# Antibody recognition of a bacterial addiction module antidote protein

The target is a bacterial addiction module antidote protein, or possibly one domain of it: MDESRFRVFDAAEFLDSEEAIAAYVSDAMQDADPDRLLTALATVARARGMSRLAEATGLGRESLYKALRPGAKPRFDTILRIMKGLDIRLQATVMP

The starting antibody Fv, numbered sequentially along each chain: VH: QVQLKESGPGLVAPSQSLSITCTVSGFSLRDSIVHWVRQPPGKGLEWLGIILEFSLKHYDSALMSRLSISKDNSKSQVFLKMNSLQSTDTAMYYCASPANPKDLHLDYWGQGTLVTVSA VL: DVLMTQTPLSLPVSLGDQASISCRSSQILEDSNGNTFLEWYLQKPGQSPKLLIYKASNRASGVPDRFSGSGSGTDFTLKISGVEAEDLGVYYCFQTLGKVMTFGGGTQLEIK

Predicted starting complex, target first:
Amino acid sequence: MDESRFRVFDAAEFLDSEEAIAAYVSDAMQDADPDRLLTALATVARARGMSRLAEATGLGRESLYKALRPGAKPRFDTILRIMKGLDIRLQATVMP
Amino acid sequence: QVQLKESGPGLVAPSQSLSITCTVSGFSLRDSIVHWVRQPPGKGLEWLGIILEFSLKHYDSALMSRLSISKDNSKSQVFLKMNSLQSTDTAMYYCASPANPKDLHLDYWGQGTLVTVSA
Amino acid sequence: DVLMTQTPLSLPVSLGDQASISCRSSQILEDSNGNTFLEWYLQKPGQSPKLLIYKASNRASGVPDRFSGSGSGTDFTLKISGVEAEDLGVYYCFQTLGKVMTFGGGTQLEIK
């Protein structure tokens, strides 16, 4: 395949409201694949600014990249800190 | 291989609502992109909106108050809904998707479904 | 929203002629990385549209080399060298830089 056809699509460009961000993260959590949540959080972090997230969480930029890369196994308390730094709050609903 | 197929109501009365289903096969809808495009008879193509990964959506600015795009990944279906139909909404309605899920190209198109809005 | 203006609206040609179709955008279609988000589609009578050109100048798979795209910024051109009967139809430019994507008005390529 011609690699020049391939475009680097960044969904961060489409995350332009709080409602969009909440829906995006919620959809990423609908299956049991934690890499989808890591991907979604990394995208929201790019949309809001990685430097701001580093300040809000107290984590270094390198630690944030390491925590959110595909295949990473971050501790859940790290995920909660990142979500708080992104102004995202988890809420549980019972599945039908 | 990759296929998209639109299914719609055919004839609809003015002021009613339109629902069209795009059924896809040959790729994972969950991780891909689907565009909706329409074409009034004898006129040009009009982009209506897009649904992306994790159900991100964007719509044509003029139509956004009347449009809703959603999907059901388990059924491989994308839905277009439009309210308050007028005769000017008469068109061939297409869904289209990229060959590469990271692209925004309209590589694959359905054959289209004609919707006629008439009293 | 990005307005896309195509000229001419109708382009009568003889088989074997060169054809040139213009597309002008109301905004620059280049991102900060230098990628140009302008595409060309052909819709033959009774058919769904088909991608011809992406990123202003790259031919899609299976598209003959008589089709060439060029341009940058806000001015883009599709050229067809040696028009064949199978090239007849309506050509549309399309931009994907904005979140609201837009087609040009179309150029009908037809026999004189």

All structures and binding outcomes described here are computed predictions, not measurements.

## 1. L:D31N

L:D31, in CDR-L1, has no consistent contact with the target (L: and H: mark the light and heavy chains; target residues have no prefix). The asparagine mutant is predicted to bind more tightly and becomes the working design.

L:N31 hydrogen-bonds to the V8 backbone, probably because its amide offers a donor that aspartate lacks. L:N35 also meets V8, and the H:P101 backbone bonds to R7, while H:E53 loses a hydrogen bond to Y24.

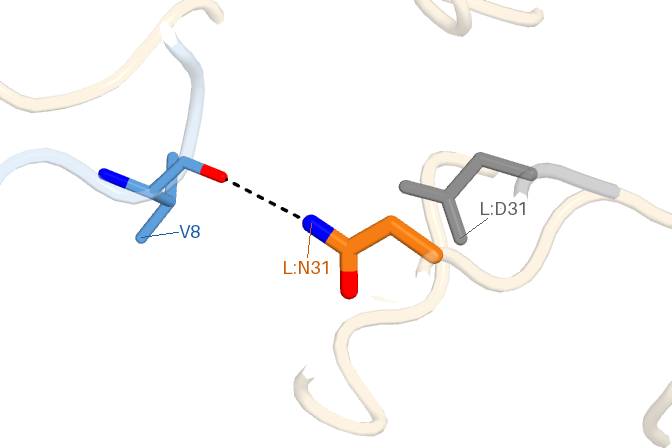
L:D31N beside V8, with the old side chain gray, the new one orange and target residues blue. The close-ups each come from a single predicted structure, whose polar contacts are dashed; the text follows the consensus of the predictions, so the two can differ.

## 2. H:F54L

In CDR-H2, H:F54 lies against the helical residues Y24, D27, A28 and R36. Leucine here is predicted to strengthen binding greatly and is carried forward.

It keeps the first three contacts. A smaller, more flexible hydrophobic side chain may fit this surface better than a rigid ring.

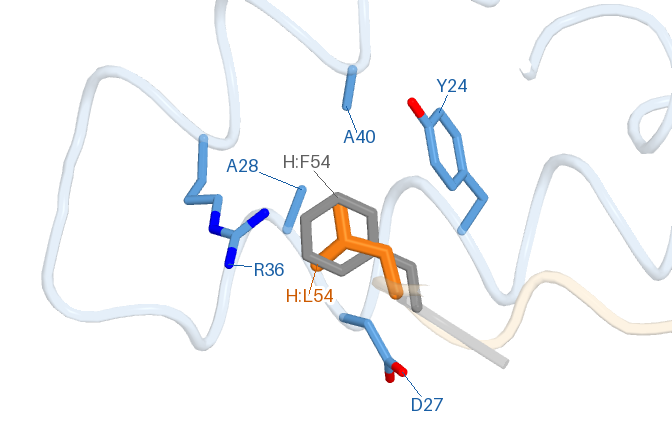
H:F54L among Y24, D27, A28 and R36.

## 3. H:K102Y

H:K102, in CDR-H3, touches F6 and R7 and shares a backbone-to-backbone hydrogen bond with V8. The tyrosine mutant underperforms by a wide margin in silico and is discarded.

All these contacts persist, so they do not explain the loss.

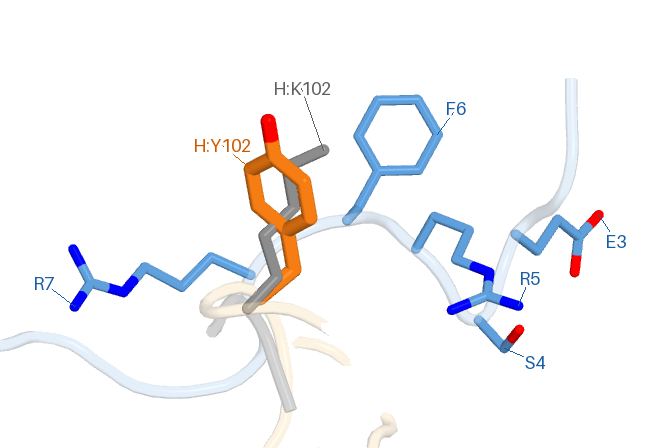
H:K102Y alongside target residues E3 to R7.

## 4. L:K99T

L:K99, in CDR-L3, rests against E13, F14 and D16, forming a salt bridge with the last. With threonine, the antibody is predicted to bind more tightly, and the mutation is kept.

L:T99 still touches E13 and F14, while D16 gains a hydrogen bond with H:H58. The shorter side chain may free D16 for this new partner.

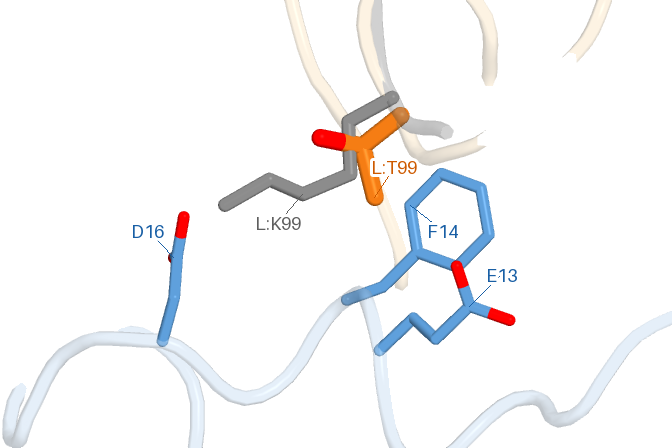
L:K99T with E13, F14 and D16.

## 5. H:L52I

H:L52, in CDR-H2, contacts both F9 and F14. Its isomer isoleucine is predicted to weaken binding sharply, so leucine stays.

H:I52 touches A11 and F14 but not F9, and the hydrogen bonds from H:P101 to R7 and L:N31 to V8 disappear. Branching nearer the backbone probably spoils the fit between the two rings.

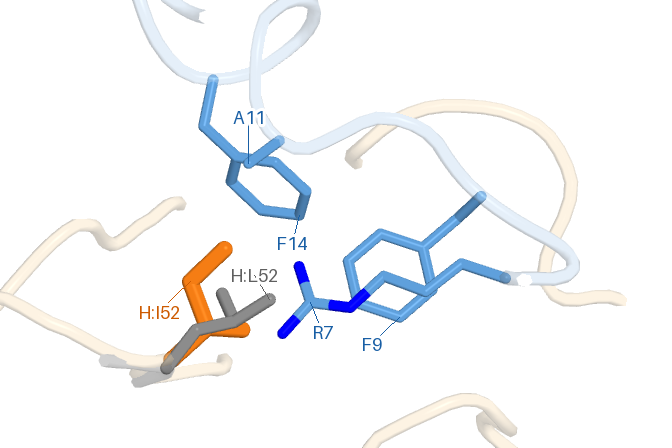
H:L52I near F9, A11 and F14.

## 6. H:L54F

This mutation restores phenylalanine where H:L54 meets Y24, D27 and A28. The mutant is predicted to bind more weakly and is set aside.

The ring reaches R36 again, but as in mutant 2, shape appears to matter more than reach.

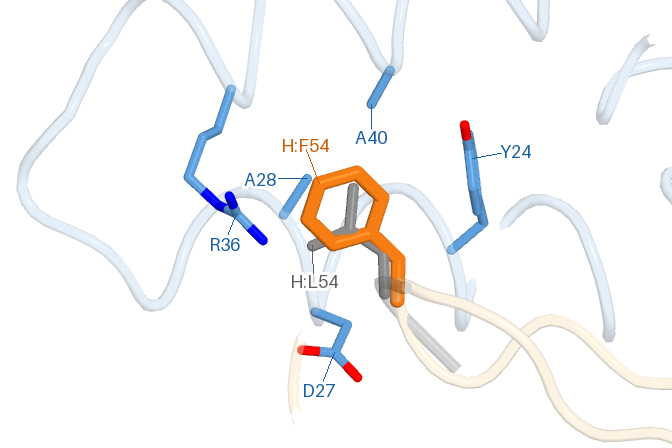
H:L54F among Y24, D27, A28 and R36.

## 7. L:K55I

L:K55, in CDR-L2, only grazes V8. Isoleucine leaves predicted binding about the same and is not adopted.

It makes no lasting target contact, suggesting that the original one contributes little.

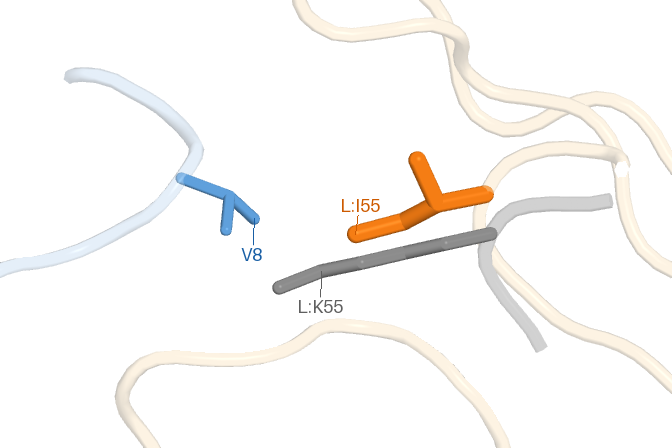
L:K55I near V8.

## 8. H:L52F

Phenylalanine replaces the H:L52 side chain that lies against F9 and F14. This mutant is predicted to bind far more weakly, and the working design stands.

Both contacts survive, L:M101 reaches F14, and the H:R30 backbone bonds to R36, but H:I50 loses F14. The larger ring probably crowds a closely fitted site.

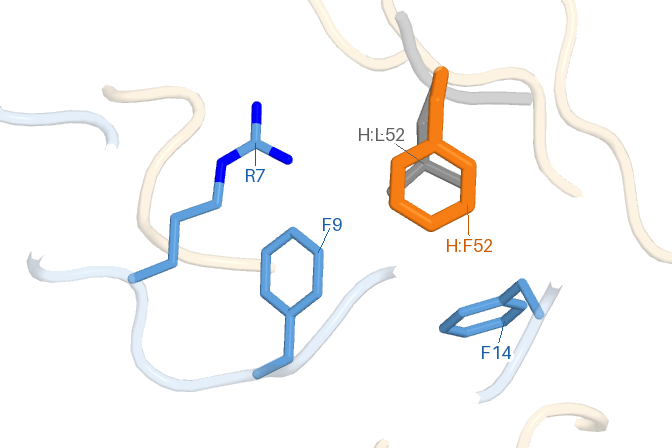
H:L52F with R7, F9 and F14.

## 9. H:L104V

H:L104, in CDR-H3, sits against F9. The valine mutant underperforms in silico and is dropped.

Valine touches R7 and F9 in a shifted complex. New contacts form with F6, R7 and D16, but R7 loses H:E53, H:P101 and H:K102 as partners. The interface may be rearranging around the shorter side chain.

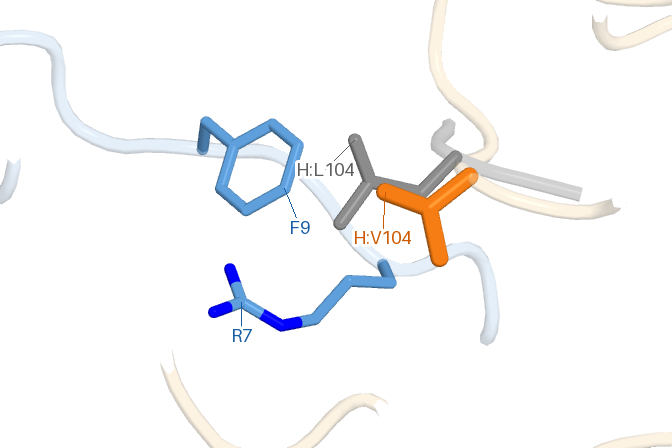
H:L104V beside R7 and F9.

## 10. L:G98N

L:G98, in CDR-L3, brushes E13 and F14. Asparagine makes little difference in silico, so glycine remains.

The new residue finds no stable partner on the target, consistent with a peripheral position.

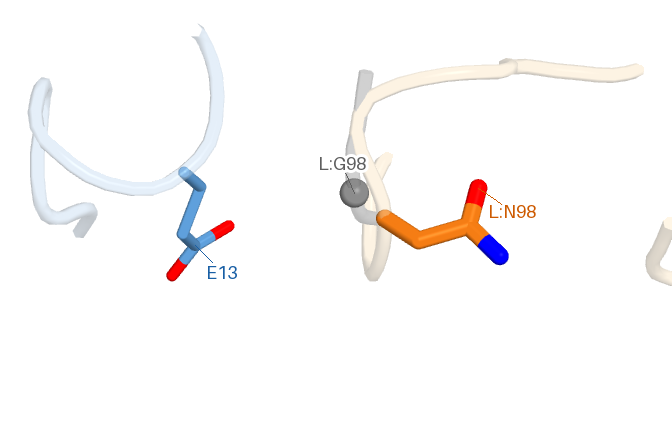
L:G98N near E13.

## 11. H:D31E + H:L52D

H:D31, in CDR-H1, touches M1 and forms a salt bridge with R36, while H:L52 contacts F9 and F14. Together, the mutations are predicted to weaken binding severely, and neither is kept.

The complex cannot be modelled reliably, so its contacts are unknown. Placing a charge between aromatic rings is a plausible cause, but the two effects cannot be separated.

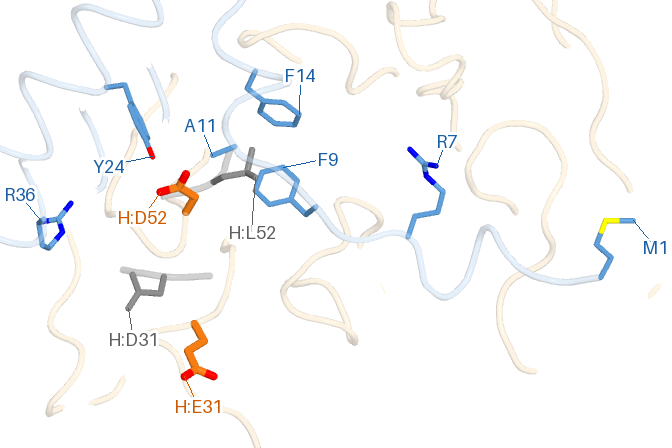
H:D31E + H:L52D with M1, F9, F14 and R36.

## 12. H:K102Y

Tyrosine again replaces H:K102, which still touches F6 and R7 and bonds to the V8 backbone. This time predicted binding is essentially unchanged, and lysine is retained.

The contacts again persist. The working design has gained only L:K99T since mutant 3, and the differing outcomes are unexplained, which leaves the earlier penalty in some doubt.

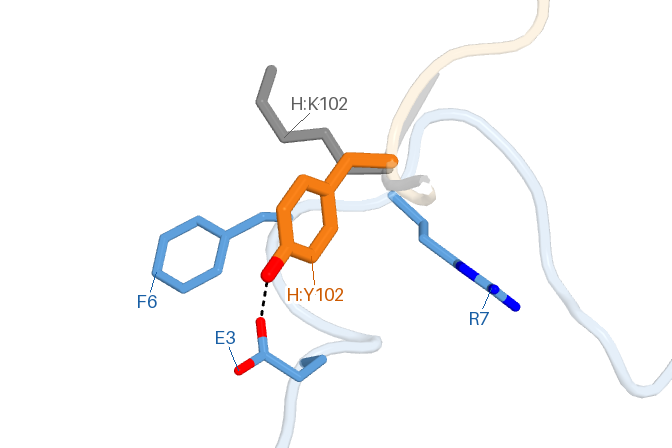
H:K102Y with E3, F6 and R7.

## 13. H:L104G

Glycine removes the H:L104 side chain that meets F9. The mutation is predicted to weaken binding and is rejected.

H:G104 scarcely reaches F9. Although H:I50 and L:M101 now touch that ring, H:P101 loses its bond to R7, and L:N31 and L:N35 lose contacts with V8. With the valine result, this suggests that leucine's length helps seat the target loop.

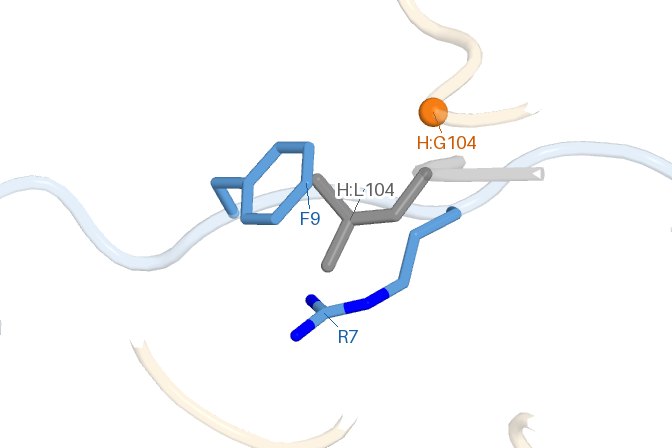
H:L104G beside R7 and F9.

## 14. H:P101I

H:P101, in CDR-H3, hydrogen-bonds to R7 through its backbone. The isoleucine mutant roughly matches the working design in silico and is not taken forward.

The bond remains, presumably because it does not require proline's ring.

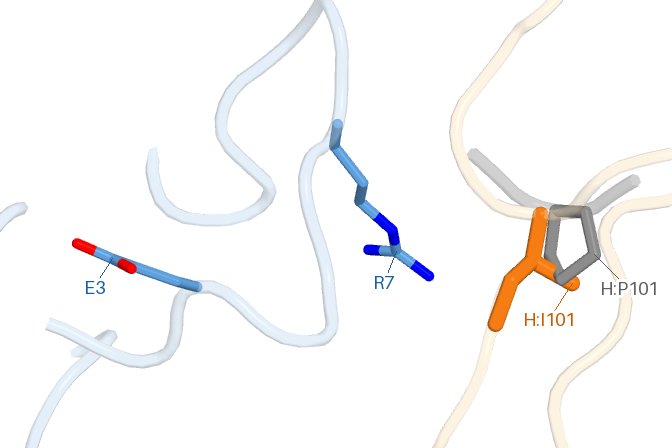
H:P101I with E3 and R7.

## 15. H:S55R + H:D103I

H:S55, in CDR-H2, hydrogen-bonds to D27, and H:D103, in CDR-H3, lightly touches V8 and F9. The double mutant is predicted to bind much more weakly and is discarded.

H:R55 forms a salt bridge with D27 and H:I103 meets F6, but the binding geometry shifts. Despite new contacts with R5, R7 and F9, H:I50 loses F14, and R7 loses its bonds to H:E53 and H:P101. These losses probably outweigh the gains, though either mutation could be responsible.

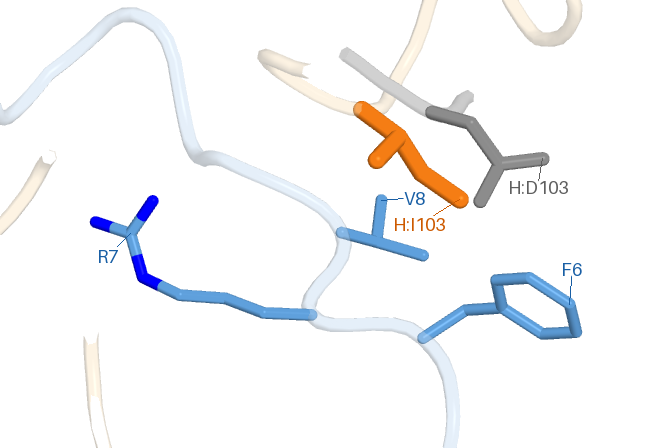
H:D103I with F6, R7 and V8.

## 16. L:N33Y + L:F37L

In CDR-L1, L:N33 has no regular target partner, while L:F37 leans on V8. The double mutant outperforms the working design in silico and replaces it.

L:Y33 lies along V8, F9 and D10 and hydrogen-bonds to D10, whereas L:L37 only skims V8. Tyrosine's ring and hydroxyl plausibly suit this partly hydrophobic, partly polar stretch, but neither mutation is tested alone.

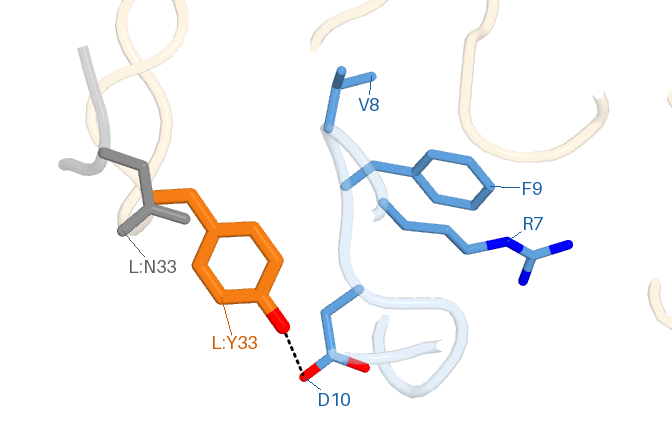
L:N33Y alongside R7, V8, F9 and D10.

## 17. H:E53L

H:E53, in CDR-H2, forms a salt bridge with R7. Leucine is predicted to weaken binding greatly, so glutamate stays.

H:L53 makes only glancing contact with Y24. R7 gains L:Y33 but loses H:P101 and H:K102, and H:L54 loses a contact with R36. The carboxylate likely holds R7 in place for its other partners.

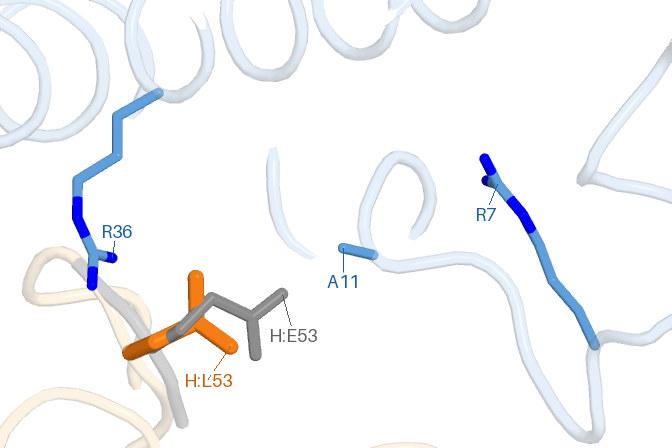
H:E53L with R7, A11 and R36.

## What the target wants from a binder

The best design is mutant 16, which carries H:F54L + L:D31N + L:N33Y + L:F37L + L:K99T and is predicted to bind far more tightly than the starting antibody, with a confidently modelled interface.

Its sequence: VH: QVQLKESGPGLVAPSQSLSITCTVSGFSLRDSIVHWVRQPPGKGLEWLGIILELSLKHYDSALMSRLSISKDNSKSQVFLKMNSLQSTDTAMYYCASPANPKDLHLDYWGQGTLVTVSA VL: DVLMTQTPLSLPVSLGDQASISCRSSQILENSYGNTLLEWYLQKPGQSPKLLIYKASNRASGVPDRFSGSGSGTDFTLKISGVEAEDLGVYYCFQTLGTVMTFGGGTQLEIK

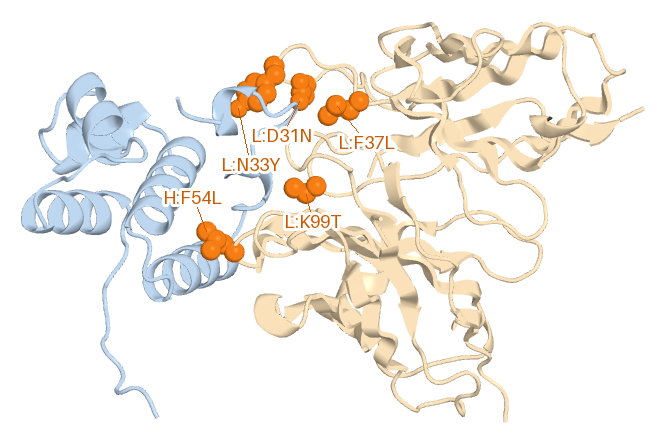
The final complex, with the target pale blue, the binder pale orange and side chains that differ from the start as orange spheres.

The predictions favor closely fitted aliphatic side chains: leucine at H:52 against F9 and F14, at H:104 against F9, and at H:54 against Y24, D27, A28 and R36. H:I33, H:I50 and H:L56 complete this hydrophobic surface, although they are untested.

Around it, they favor polar partners for the R7 to D10 loop: glutamate at H:53 for R7, an amide at L:31 for the V8 backbone, and backbone hydrogen bonds from H:101 and H:102. Tyrosine at L:33 is favored in combination with leucine at L:37. Near E13 and F14, threonine at L:99 is preferred to lysine.

The predictions argue against reshaping H:L52, shortening H:L104, returning phenylalanine to H:54 or making H:53 hydrophobic. Added contacts are no guarantee: every mutant seen to lose the bond between H:P101 and R7 gains contacts elsewhere, yet is predicted to bind more weakly.